# A nanobody against a bacterial acyl-ACP thioesterase

A phenylalanine just after the N-terminus marked this site on a bacterial acyl-ACP thioesterase, along with a nearby strand tryptophan and an acidic loop. All structures and binding effects described here came from computed predictions, and none was measured.

Target sequence: MFYQEDYRPRLADYDRRGRLSYEAILQILETAGSHHSDTVNDSVIAGSQSGIAWILADWHVRIQKRPESGDELHIATWVRGKARAGAILRGFLVTDKSGNEMLRAEARTALYDTERGRPTRISEALFAAYGPEDEAVFEEGAVRLRPQEHYRRAMPLILRRSDIDYNNHVHNTRYMGFALEALPPEAYERDELKELCIAYLKPVKAGDAVTLKYSPVENTHAVAVFAGATPCALMEFA

Starting nanobody, numbered sequentially rather than by an antibody scheme: QVQLQESGGGLVQAGGSLRLSCAASGNTSSSGLMGWYRQAPGKEREFVAAISRSGSIDYADSVKGRFTISRDNAKNTVYLQMNSLKPEDTAVYYCASLVNGYWGQGTQVTVSS

The two are predicted to dock like this:
Amino acid sequence: MFYQEDYRPRLADYDRRGRLSYEAILQILETAGSHHSDTVNDSVIAGSQSGIAWILADWHVRIQKRPESGDELHIATWVRGKARAGAILRGFLVTDKSGNEMLRAEARTALYDTERGRPTRISEALFAAYGPEDEAVFEEGAVRLRPQEHYRRAMPLILRRSDIDYNNHVHNTRYMGFALEALPPEAYERDELKELCIAYLKPVKAGDAVTLKYSPVENTHAVAVFAGATPCALMEFA
Amino acid sequence: QVQLQESGGGLVQAGGSLRLSCAASGNTSSSGLMGWYRQAPGKEREFVAAISRSGSIDYADSVKGRFTISRDNAKNTVYLQMNSLKPEDTAVYYCASLVNGYWGQGTQVTVSS
């Protein structure tokens, strides 16, 4: 089933240039996915109370046209299918009110038994309730991110209390904001990222000593978030 | 590559009905989410209705209860049944394959008072 909703961005969703921030893009997509889950009685909050949780593994976002002040968004999301290791693929398409594409995305998620701390299979009944749509977002296969052997720069990051979500982890959408702090000033000021790839490897928790690491890689910006020596998130932007 | 051809437009009196068709040809594996949009003179193109291959449906508020979208997957054709037409429904109606961004040439619908 294609789940569809309209969204009018809030003032806080815009950056200083009046464009939808990259962090707001991810928040809006995640929220639409959550609303879809509500319609099939798979609420994120209620699921966490039953010891079963969806864990976001990665994002791939392609921006055709950055949403600007005054734009209303039409958001379509659907479960596309199953992937390796019991992961579920979810597609997104964002259009303006005239049907012109603004951005598209794919998320990979896994269902976890939180008491046992390991993946579990989605039941065939729940998978069928999502009404999977065999509609691919990207023709090129999965983007695989790996740590760089050497990073050109590193900086400490002080977590704020507001960075922690209801699962006692740094909220997934916050990693994008952290990555923007790691960009060179000229790349940040240009604000022209069109391709966002994010892999979540291990959650960052309150009290972790967090380091952002940055390197340019050809025409991309590679950012990693470390808790101590452990890579927690990998991100590549172009 | 998908080609979309609309048909069924025309002139109708207010309160009347029309049925639009959108035939898809070419590589139709990409026609999972199909939609209708319309553009009135001097206005921006606006959403009317969408239907997935699995039969999930969405309507603009302005057409709910009057318009019905359907599809025949065997014929790769999407239909828009338009009932209780109003002069405000006058527009060029476009068929679209939304995820892949293919659009038809449009068909004129004119509703006279």

Initially, the binder's CDR loops met target residues F2, W78, E133 and E135, while its framework lay against the target's K97–N100 loop. Mutations refer to the binder, and each design was built on the best design so far.

## CDR2 and CDR3 around the acidic loop

Following S54->Y, the target was predicted to be bound less well than by the starting design. This CDR2 serine had hydrogen-bonded to target E133, whereas tyrosine lay against E133 and M1 without that bond. A small hydroxyl probably suited the carboxylate better than a bulky ring did.

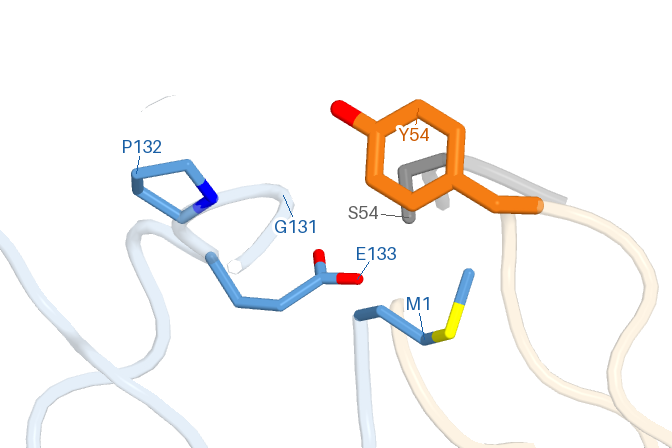
S54->Y near target M1 and E133, with the old side chain in gray, the new one in orange and target residues in blue. Throughout, dashed lines are the polar contacts of just the one model drawn; only those that persist from model to model count as bonds in the text.

V99->K, modeled next in CDR3, appeared to impair binding severely. Valine had rested against target W78 and E135, with its backbone hydrogen-bonded to R104. The lysine variant could not be placed reliably, perhaps because a long, charged side chain fitted poorly between a tryptophan and an arginine.

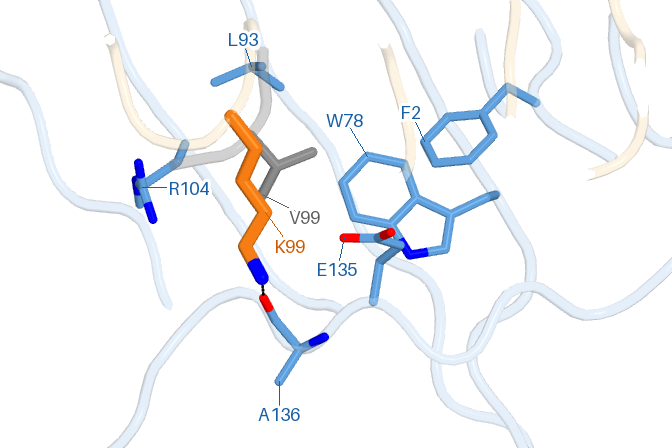
V99->K with target W78, L93, R104 and E135.

The G32->K/S52->Y variant performed far worse in the prediction than the starting design. G32 in CDR1 had made a backbone hydrogen bond to target E135, and S52 in CDR2 had touched F2 and bonded to E133. No dependable pose emerged, and either enlargement could have crowded the interface.

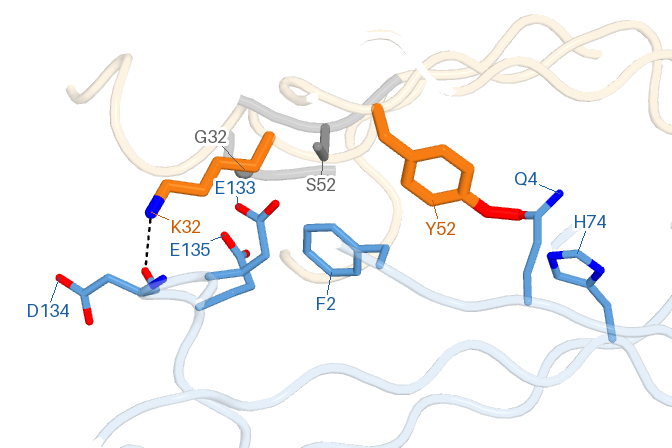
G32->K/S52->Y with target F2, E133 and E135.

The computed effect of G32->L/S56->W on target engagement was a large reduction. Leucine kept the backbone bond to target E135 and also touched D134. In CDR2, S56 had contacted only target M1, while tryptophan also reached F2 and Q4 and bonded to the F2 backbone. These added contacts did not explain the loss.

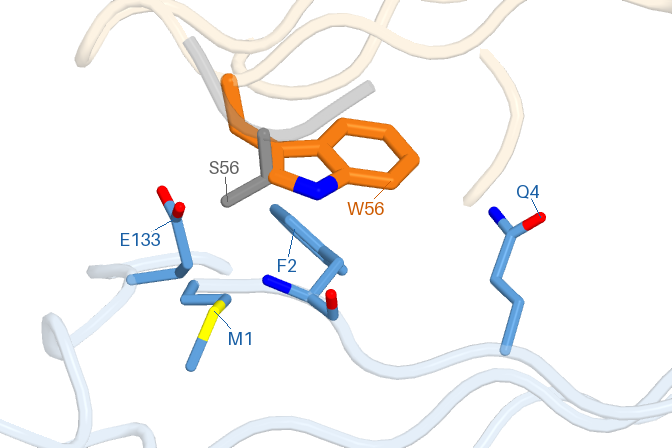
S56->W with target M1, F2 and Q4.

Against the target, the modeled S54->Y/V99->I variant performed worse than the starting design. Isoleucine retained the valine's contacts and added target F2 and L93, and binder R53 gained a salt bridge to E133. However, Y54 again lacked the hydrogen bond to E133, and binder S52 left F2. Since S54->Y alone had also been unfavorable, the isoleucine's own effect remained unclear.

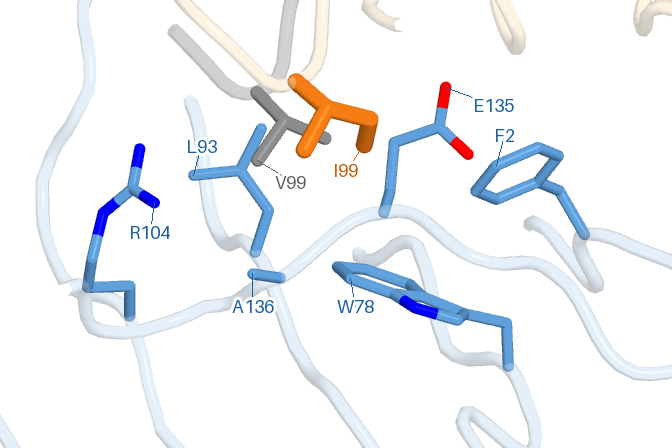
V99->I with target F2, W78, L93 and E135.

## CDR3 and the flanking loops near E135

Following L98->I/N100->S, predicted binding was better than for the starting design, and both CDR3 mutations were carried forward. Binder residue 98 only grazed target L93, whether leucine or isoleucine. Serine gave up the asparagine's hydrogen bond to E135 and stayed in marginal contact. The contacts did not account for the gain, and neither mutation was tested alone.

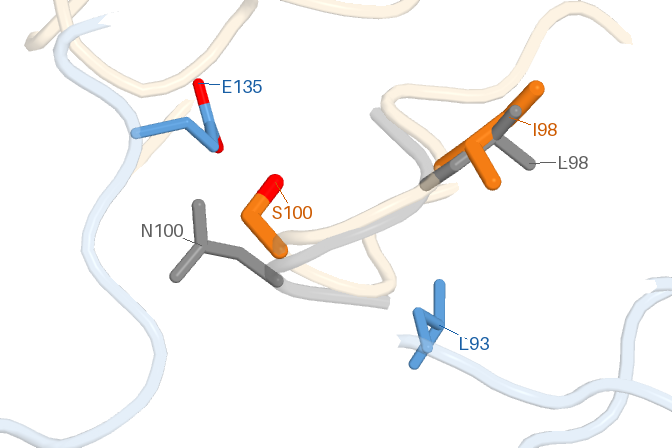
L98->I/N100->S with target L93 and E135.

When G32->P/S52->A was modeled, it appeared to weaken binding greatly relative to the best design so far. Proline touched target F2 and E135 but, having no amide hydrogen, could not donate a backbone bond as glycine could. Alanine preserved the serine's contact with F2. Proline's rigidity or the missing serine hydroxyl may have been responsible.

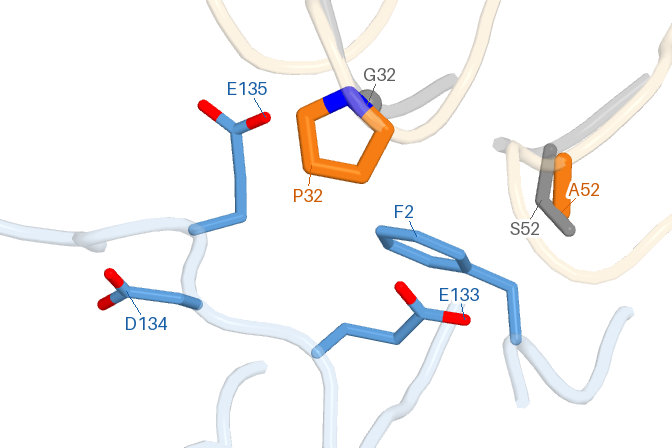
G32->P/S52->A with target F2, E133 and E135.

The S30->H/S54->R variant was predicted to perform about on par with the best design so far and was not retained. At CDR1 position 30, serine had brushed target E135, and histidine brushed both E135 and E139. Arginine lay against G131 and E133 without the serine's hydrogen bond, and a backbone bond from binder F47 to target K97 disappeared. Unlike tyrosine, arginine may have offset the lost E133 bond through its positive charge.

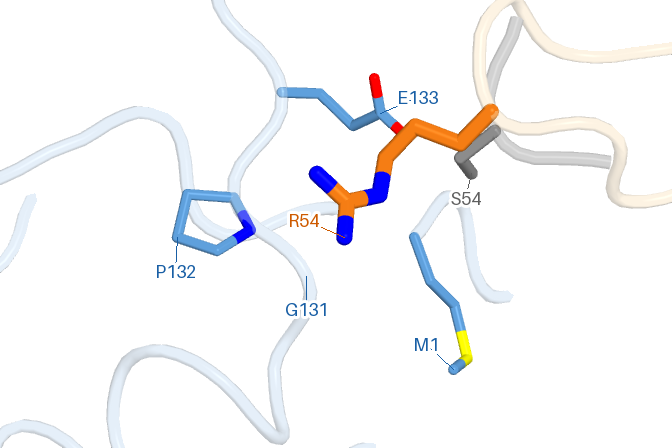
S54->R with target G131, P132 and E133.

With G32->I/V99->Y, computed target engagement fell far below that of the best design so far. Glycine had bonded to target E135 through its backbone, and valine had nestled among W78, L93 and E135. The variant yielded no trustworthy complex, which suggested too much bulk at one or both positions.

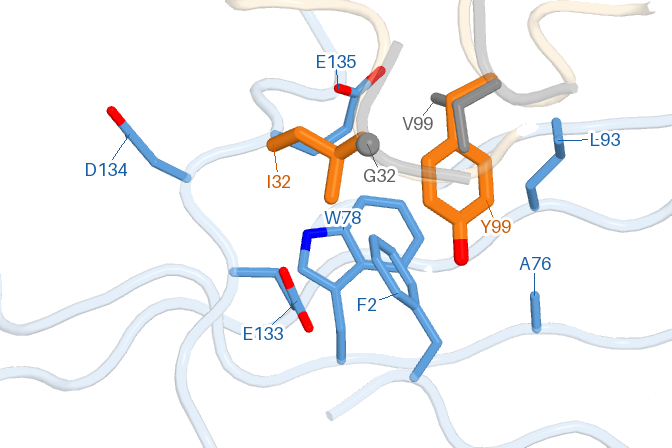
G32->I/V99->Y with target W78, L93 and E135.

## CDR1 and CDR2 beside the target's N-terminus

Against the target, the modeled S30->P/D58->Y variant performed better than the best design so far and replaced it. In CDR2, D58 had made only glancing contact with target Q4 and H74, whereas tyrosine lay against F2 and hydrogen-bonded to its backbone. Proline lost the serine's faint contact with E135, binder S31 gained a hydrogen bond to that glutamate, and the backbone bond from binder F47 to target K97 was lost. Tyrosine's pairing of a ring with a polar group plausibly suited F2, although the proline may also have contributed by shaping CDR1.

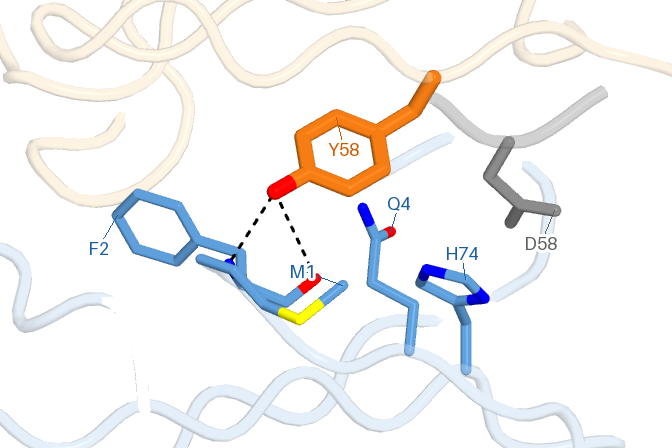
D58->Y with target F2, Q4 and H74.

Following L33->E, the target was expected to be bound far less well than by the best design so far. Like leucine, this CDR1 glutamate touched target F2. It added a backbone bond to E135, and binder Y58 reached Q4. A negative charge against a phenyl ring, and close to E135, probably cost more than these contacts returned.

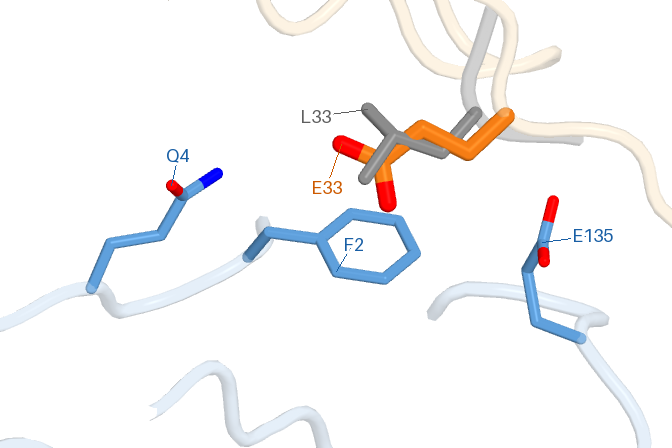
L33->E with target F2, Q4 and E135.

S31->V, modeled alone, appeared to enhance binding over the best design so far and was kept. Serine had hydrogen-bonded to target E135, but valine made no lasting contact with the target. The backbone bond from binder G32 to E135 also vanished, while binder S56 gained a hydrogen bond to E133. The benefit was probably indirect, perhaps arising from a shift in how the loops sat.

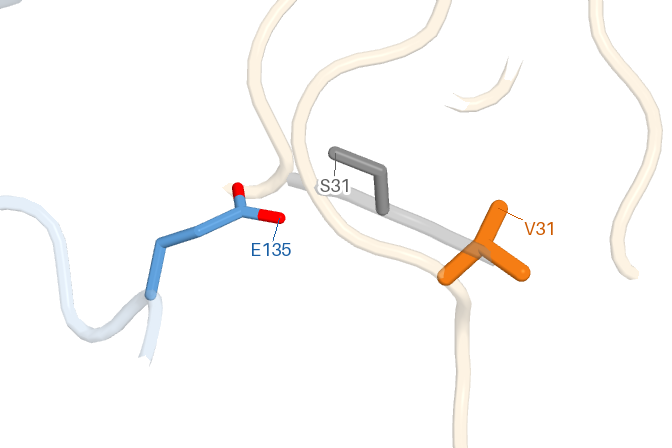
S31->V with target E135.

## The two glutamates and W78

The G32->S/S56->I variant was predicted to perform far worse than the best design so far. Glycine had by then only skimmed target E135, whereas serine pressed against it and restored the backbone bond. Isoleucine exchanged the S56 hydrogen bond to E133 for contact with M1, and binder S52 and S54 lost their E133 bonds too. This loss of polar partners offered a likely reason, though it could not be assigned to either mutation.

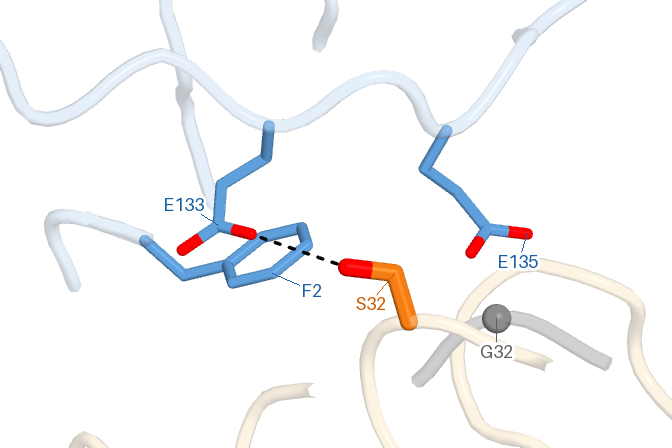
G32->S with target F2, E133 and E135.

The modeled effect of V99->W was a large drop in target engagement relative to the best design so far. Tryptophan kept the valine's contacts with target W78 and E135 and its backbone bond to R104. It also reached F2 and L93 and hydrogen-bonded to E135. The contacts alone did not explain the drop, but fitting so large a ring may have strained the interface.

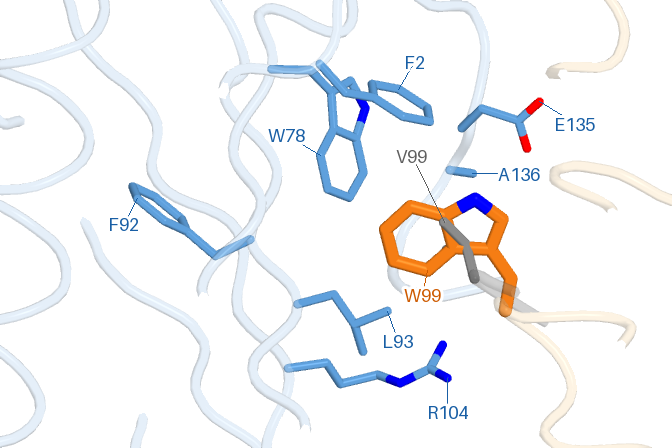
V99->W with target F2, W78, L93, R104 and E135.

## The complete interface

The best design overall carried S30->P/S31->V/D58->Y/L98->I/N100->S. Its predicted binding was far better than that of the starting design, and its interface was modeled with confidence.

Final sequence: QVQLQESGGGLVQAGGSLRLSCAASGNTSPVGLMGWYRQAPGKEREFVAAISRSGSIYYADSVKGRFTISRDNAKNTVYLQMNSLKPEDTAVYYCASIVSGYWGQGTQVTVSS

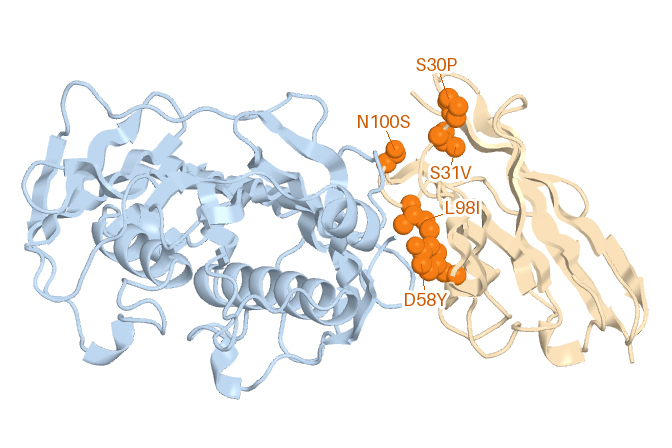
The final complex, with the target in pale blue, the binder in pale orange and side chains that differ from the start as orange spheres.

The predictions favored covering target F2 with a nonpolar L33 and an aromatic Y58, and surrounding target E133 with the small hydroxyls of S52, S54 and S56. They favored a compact, nonpolar V99 against target W78, with its backbone bonded to R104. In the final model, target E135 and D134 were held by bonds involving backbone atoms, from binder L33 and R53 respectively, and side-chain bonds to E135 from binder positions 31 and 100 appeared dispensable. Binder framework residues Y37, R45 and W103, which were never varied, anchored the target's S98–N100 loop.

The predictions disfavored glutamate at binder position 33, tyrosine at 54, and lysine or a large aromatic at 99. Glycine remained the safest choice at 32, since every design that replaced it fared far worse, although always alongside a second mutation. Extra contacts from larger side chains were not in themselves a sign of better predicted binding.